The target is a putative secreted glycosyl hydrolase protein from Gammaproteobacteria.

Target sequence: MADYTEGLANANRFEPGIITAGQPTAAQLEAAQAQGVKTVVNLRSDGEMKDFDEAALVKKTGMNYVHIPVAGPNDINEANARLLDEALVPGALPALVHCGSANRVGALIAYRARFIQHKNDHESMGLGIVAGLDPDGSLLDAVAQKIG

Starting nanobody, numbered sequentially along its chain: EVQLVESGGGLVQPGGSLRLSCAASGRTSSIYFMAWYRQAPGKGRELVAGITRKQPFLYADSVKGRFTISRDNAKNTLYLQMNSLRPEDTAVYYCAATPRRRIKYDQLREGNYNYWGQGTLVTVSS

Folding the sequences together gives this model.
């Protein structure tokens, strides 16, 4: 049986029970539910979501839907990192955490690792990159400054 | 089509320092991630440290605070500054590189890099 992450944009098996990715299709979200995903965390901003009504779809499937809008570097902060951390408690797993390309997912995961999980700056940056943070982008620079 | 050549290894006393270099040549503009690995006699190859084009991102626990990875993108050279050396740091040190902009954590940790150097021996002994 094909894993629901096959074909999922920029998908990474970040940790046991946590997949990070870019925007899933509606079919991919239904496949995620069928394969036991309990929680979908969406970091895309409100003005960005025009493809389909993701919240309505996830509600229909019975998965938990957590929306943490991240529009830019200012939204990579302690409040949003705590919301992400709370969305990923063991009882909420397995989880799919996504944005458009996983870049913002990686950024917020790095911040969470640094300031919520109390890991050092280099380990936190490594976790962010693995989760989808673009290693050649401007958000990497912003994160490095914040967590350093 | 990328070649990596390490240098700077040698014999050093415990507590000493060495600086390793890795010169990259060929199509180096495509290289995004670089790393140092090491292999002690009778042991598997292990990650020492990794770096993006801009930022270090991984250090093995055994070297944290003692080793510093850096790179000079203009010279296409990767460095490892090794301080407070211990006998257990004795190993052949390898430079690795990949042109992949997006690579999974397991692949980075497990040494799934496209290009490897031949290694440079570091011996820490009284």
């Amino acid at each position: 049986m094909a894993d629901y992450t096959e074909g999922l944009a920029n998908a990474n098996r970040f940790e046991p029970g946590i997949i990070t990715a870019g925007q899933p299709t509606a079919a991919q979200l239904e496949a995620a539910q069928a394969q036991g995903v309990k929680t979908v965390v969406n970091l895309r901003s409100d003005g960005e979501m025009k493809d389909f009504d993701e919240a309505a779809l996830v509600k229909k499937t019975g998965m938990n839907y957590v929306h943490i809008p991240v529009a830019g570097p200012n939204d990579i902060n302690e409040a949003n990192a705590r919301l992400l951390d709370e969305a990923l408690v063991p009882g909420a797993l397995p989880a799919l955490v996504h944005c458009g390309s996983a870049n913002r997912v990686g950024a917020l995961i790095a911040y969470r690792a640094r300031f919520i999980q109390h890991k050092n700056d280099h380990e936190s940056m490594g976790l962010g990159i693995v989760a989808g943070l673009d290693p050649d982008g401007s958000l990497l620079d912003a994160v490095a400054q914040k967590i350093g | 089509e990328v070649q990596l050549v390490e240098s700077g290894g040698g014999l050093v006393q415990p507590g000493g320092s060495l600086r390793l270099s890795c010169a990259a040549s060929g199509r180096t503009s495509s290289i995004y991630f670089m790393a140092w690995y090491r292999q002690a006699p009778g042991k598997g190859r292990e990650l020492v440290a990794g770096i993006t084009r801009k930022q270090p991102f991984l250090y093995a626990d055994s070297v944290k605070g003692r080793f510093t990875i850096s790179r000079d993108n203009a010279k296409n050279t990767l460095y490892l500054q090794m301080n407070s050396l211990r006998p257990e740091d004795t190993a052949v040190y390898y430079c690795a590189a990949t042109p992949r902009r997006r690579i999974k954590y397991d692949q980075l940790r497990e040494g799934n890099y496209n290009y490897w150097g031949q290694g440079t021996l570091v011996t820490v002994s009284s």

Nothing here is measured experimentally; all structures and binding effects are computational predictions.

Problem: What does p.Phe57Tyr do in the binder's CDR2?

Solution: Predicted binding is essentially unchanged, so the parent sequence stays. With its added hydroxyl, the ring keeps target Ile129 but leaves Gly126, while CDR3 gains hydrogen bonds to target Ser101 and Asn12 without a net benefit.

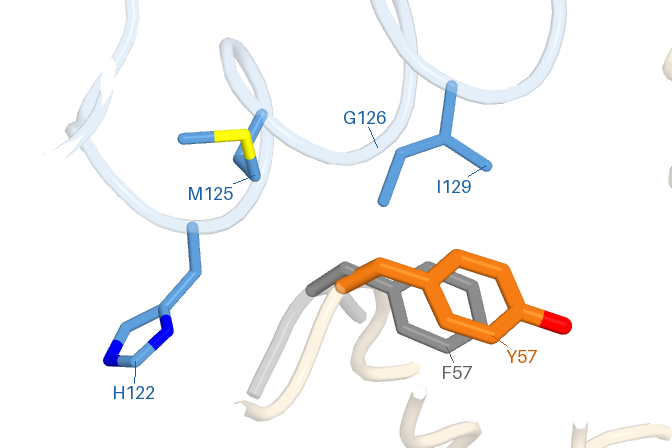
The p.Phe57Tyr site, with the old side chain gray, the new one orange, and target His122, Met125, Gly126 and Ile129 blue. Throughout, dashed lines are the polar contacts of just the one model drawn; the discussion ignores those that don't recur across predictions.

Problem: How does p.Tyr105Arg in CDR3 fare?

Solution: It is expected to help and enters the parent sequence. Arginine preserves tyrosine's packing against target Val130 and adds a hydrogen bond to the backbone of target Phe14. Its long stem and polar tip probably let it do both jobs.

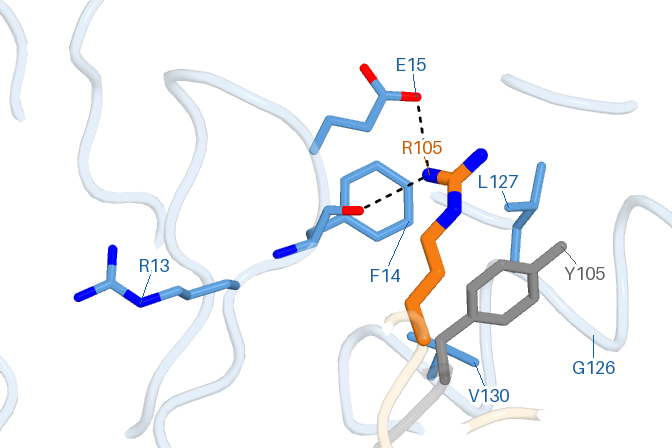
The p.Tyr105Arg site with target Arg13, Phe14, Glu15 and Val130.

Problem: What follows from p.Pro56Ile in CDR2?

Solution: This mutant is expected to be a weaker binder and is dropped. Proline only grazes target His122 and Met125, yet with isoleucine the binder cannot be placed reliably. Those faint contacts do not explain the loss.

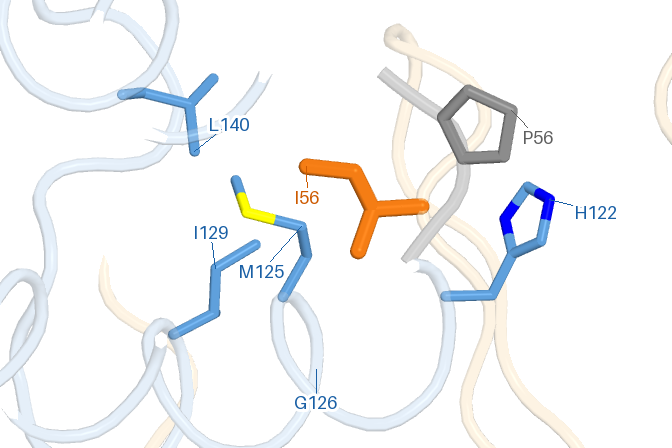
The p.Pro56Ile site with target His122, Met125 and Ile129.

Problem: What if CDR2 carries both p.Lys54His and p.Phe57Ser?

Solution: The pair is predicted to impair binding severely and is not kept. In the parent sequence, Lys54 lies against target Leu140 and forms a salt bridge with Asp141, while Phe57 covers the target helix at Met125, Gly126 and Ile129. The mutant gives no dependable model, and lost charge, lost packing or both could be responsible.

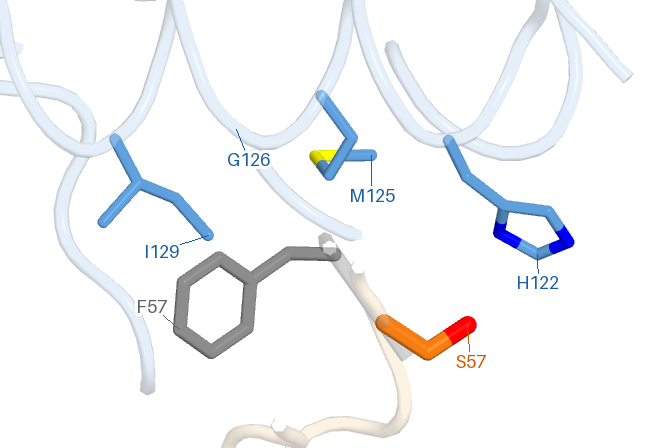
The p.Phe57Ser site, overlaid on the parent pose, with target Met125, Gly126 and Ile129.

Problem: How does p.Thr52Asn in CDR2 affect binding?

Solution: It is expected to hurt greatly, so threonine stays. Thr52 rests against target Pro135, whereas the mutant has no clear docking arrangement. Asparagine's polar amide may be a poor substitute against proline's nonpolar ring.

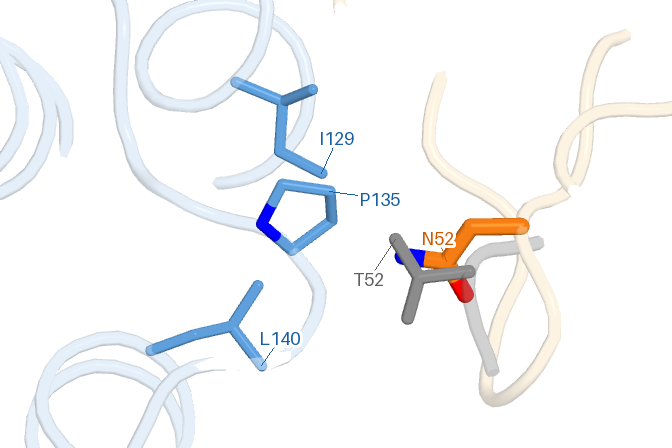
The p.Thr52Asn site with target Ile129, Pro135 and Leu140.

Problem: What is the effect of p.Lys104Ser in CDR3?

Solution: It is predicted to improve binding and is carried forward. Both side chains merely brush target Asn12 and Val130, but binder Arg101 gains packing against target Pro135. The benefit may be indirect, with the smaller residue letting the loop settle differently.

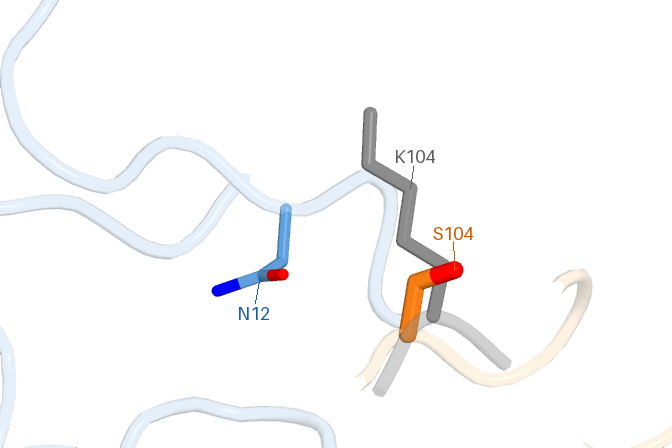
The p.Lys104Ser site with target Asn12.

Problem: What does p.Thr52Ile do in CDR2?

Solution: The mutant is expected to be a much weaker binder and is set aside. Isoleucine keeps target Pro135 and adds Ile129, and contacts form elsewhere with target Asp136 and Met125. However, binder Lys54 loses target Leu140 and its salt bridge to Asp141, suggesting that the extra bulk displaces CDR2.

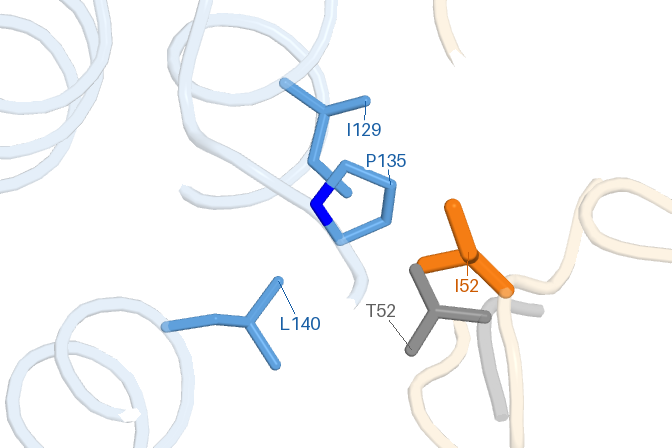
The p.Thr52Ile site with target Ile129, Pro135 and Leu140.

Problem: How does p.Phe57Gly in CDR2 fare?

Solution: It is predicted to impair binding sharply, and the parent sequence stands. Phe57 lies across target Met125, Gly126 and Ile129, with a hydrogen bond between its backbone and that of Gly126. The glycine mutant finds no convincing placement, probably because this version of the loop relies on the ring as an anchor.

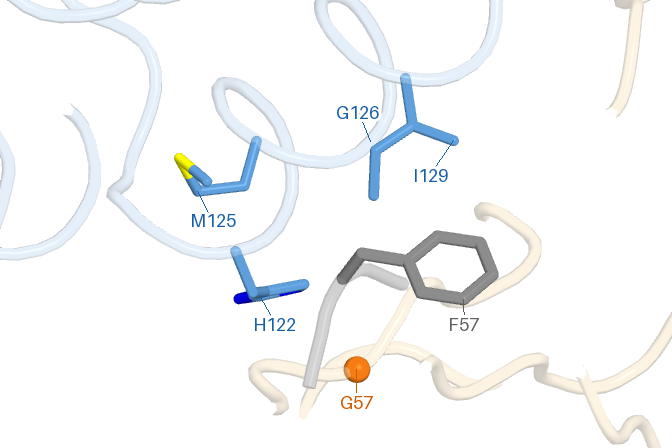
The p.Phe57Gly site with target Met125, Gly126 and Ile129.

Problem: What happens when p.Tyr32Asn in CDR1 joins p.Gln55Gly and p.Pro56Val in CDR2?

Solution: Together they are expected to help, and all enter the parent sequence. Position 32 gives up target Pro135 and Asp136, and position 55 gives up target Leu140 and Ala144. Val56 trades proline's contact with target His122 for the hydrophobic Met125 and Ile129.

Elsewhere, binder Phe57 shifts to target His122, binder Leu58 reaches target Val130, and binder Arg105 packs against target Phe14, while binder Phe33 and Lys54 lose packing. A better fit along the helix may outweigh the losses, though no single mutation can be credited.

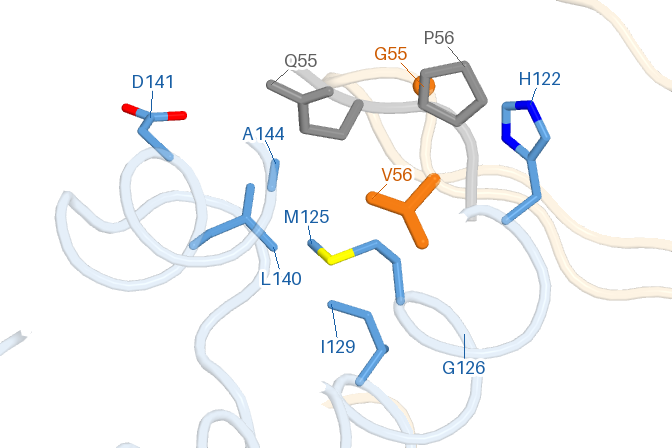
The p.Pro56Val and p.Gln55Gly sites with target His122, Met125, Ile129, Leu140 and Ala144.

Problem: What about p.Asn32Arg in CDR1 with p.Phe57Gly in CDR2?

Solution: This mutant is expected to be a stronger binder and becomes the parent sequence. Asn32 has no lasting contact, whereas Arg32 forms a salt bridge with target Asp136. Gly57 only skims target His122, and binder Val56 loses target Ile129. Because the ring being removed now packs only against His122, it is plausibly cheaper to lose than before, although the two mutations' effects are not separated.

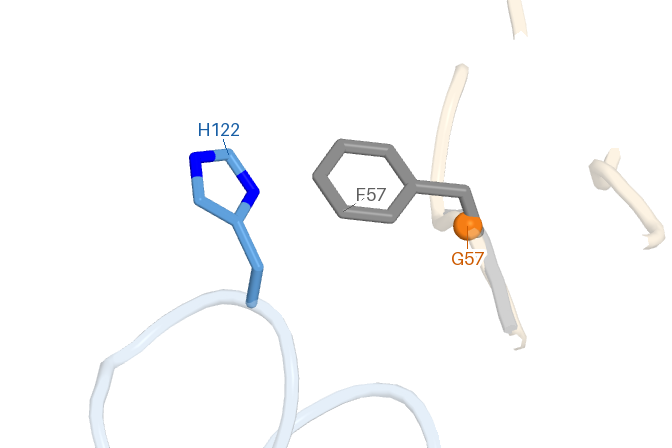
The p.Phe57Gly site with target His122.

Problem: How do p.Arg53Lys, p.Lys54Trp and p.Leu58Gln act together in CDR2?

Solution: They are expected to hurt badly and are discarded. In the parent sequence, Arg53 and Lys54 form salt bridges with target Asp136 and Asp141 respectively, and Leu58 sits against target Gly126. No trustworthy complex emerges for the mutant. Replacing a positive charge with bulky tryptophan beside these acids is one possible cause, but any of the three may contribute.

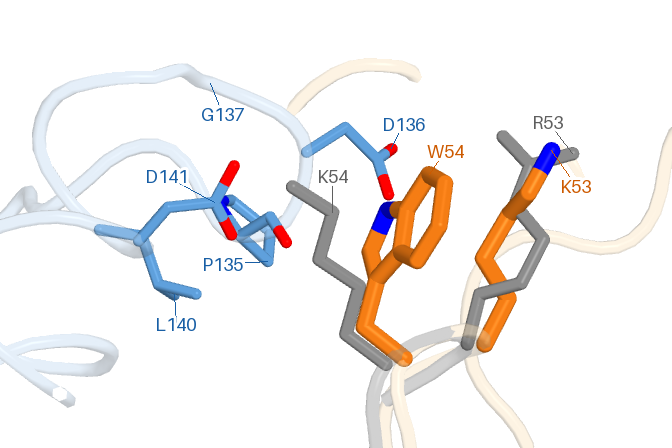
The p.Lys54Trp and p.Arg53Lys sites, overlaid on the parent pose, with target Asp136, Leu140 and Asp141.

Problem: What results from p.Thr52Tyr in CDR2 plus p.Asp106Gly in CDR3?

Solution: The combination is predicted to impair binding greatly and is not kept. Binder Thr52 meets target Pro135 and binder Asp106 pairs with target Arg13, but the mutant's placement is uncertain. Tyrosine may crowd the first site, and glycine cannot supply the salt bridge at the second.

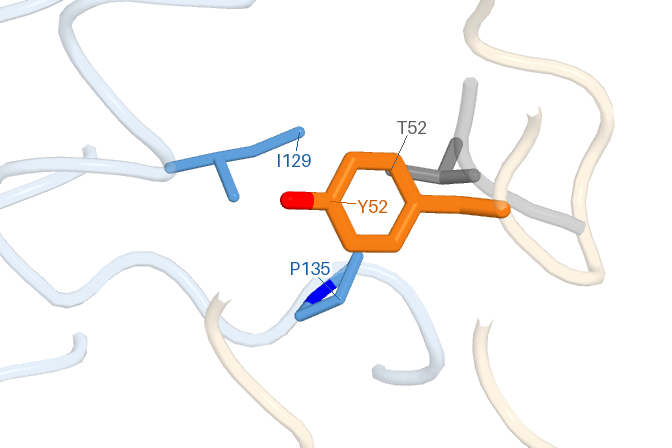
The p.Thr52Tyr site with target Ile129 and Pro135.

Problem: What if p.Arg32Gln in CDR1 accompanies p.Ser104Asp in CDR3?

Solution: A much weaker binder is expected, so the parent sequence remains. Neutral Gln32 reduces the salt bridge with target Asp136 to a glancing contact. Asp104 packs more closely against target Asn12 than serine does, but binder Arg101 loses its packing against target Asp134. Both mutations make the binder less positive, which probably suits the target's acidic loop poorly.

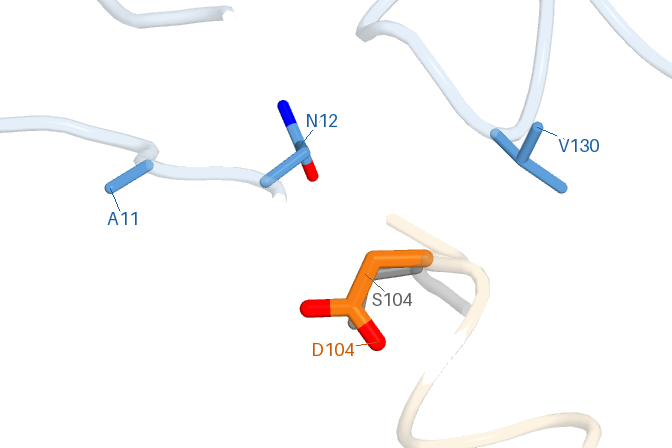
The p.Ser104Asp site with target Ala11, Asn12 and Val130.

Problem: How do p.Arg32Glu, p.Arg53Lys and p.Arg102Lys, one in each CDR, affect binding?

Solution: They are expected to hurt severely, and none is retained. Glu32 puts a like charge beside target Asp136 in place of a salt bridge, and Lys53 loses its own bridge to that residue. Arg102 hydrogen-bonds to the backbones of target Ser101 and Gly132 and rests against Asp134, whereas Lys102 bonds to the backbone of target Ala11 instead. Gains elsewhere, including a bridge from binder Arg101 to target Asp136, apparently do not compensate.

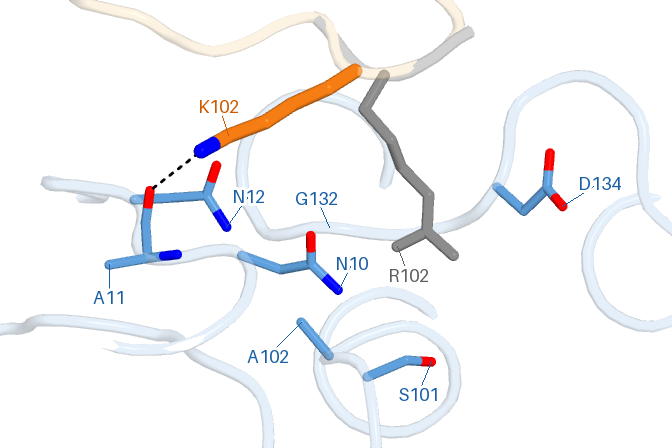
The p.Arg102Lys site with target Ala11, Ser101, Gly132 and Asp134.

Problem: What does p.Arg102Asp do in CDR3?

Solution: It is predicted to impair binding markedly and is rejected. The mutant cannot be docked with any certainty. Short, negative aspartate cannot donate arginine's hydrogen bonds to target Ser101 and Gly132, and it may repel target Asp134.

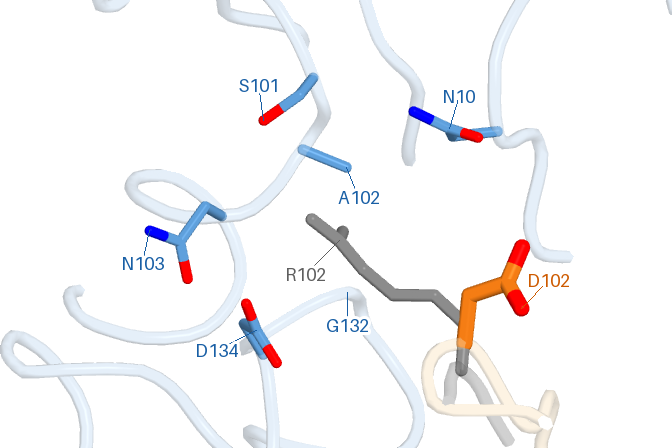
The p.Arg102Asp site with target Ser101, Gly132 and Asp134.

The best design of the series carries p.Tyr32Arg, p.Gln55Gly, p.Pro56Val, p.Phe57Gly, p.Lys104Ser and p.Tyr105Arg. It is expected to be a far stronger binder than the start, and its interface is modelled with confidence.

Final sequence: EVQLVESGGGLVQPGGSLRLSCAASGRTSSIRFMAWYRQAPGKGRELVAGITRKGVGLYADSVKGRFTISRDNAKNTLYLQMNSLRPEDTAVYYCAATPRRRISRDQLREGNYNYWGQGTLVTVSS

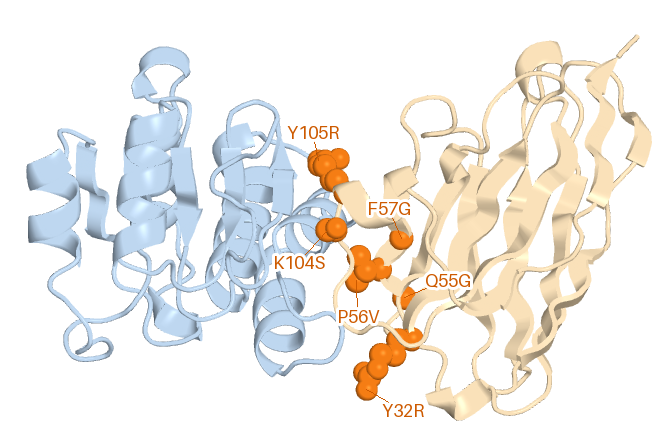
The final complex, with the target pale blue, the binder pale orange and side chains that differ from the start as orange spheres.

The predictions favor a binder that meets this target's acids with positive side chains: Arg32 and Arg53 at target Asp136, Lys54 at target Asp141, Arg101 at target Asp134 and framework Lys64 at target Glu123. Binder Asp106 supplies the opposite charge for target Arg13. Arginine also suits binder positions 102 and 105, where it hydrogen-bonds to the target backbone.

For packing, they favor a compact threonine at binder position 52 against target Pro135, and aliphatic residues at 56 and 58 against the target helix at Met125 and Gly126. A small, neutral serine suits binder position 104. They argue against enlarging binder Thr52, placing acids near target Asp134 or Asp136, and removing the ring at binder position 57 while it still lies across that helix.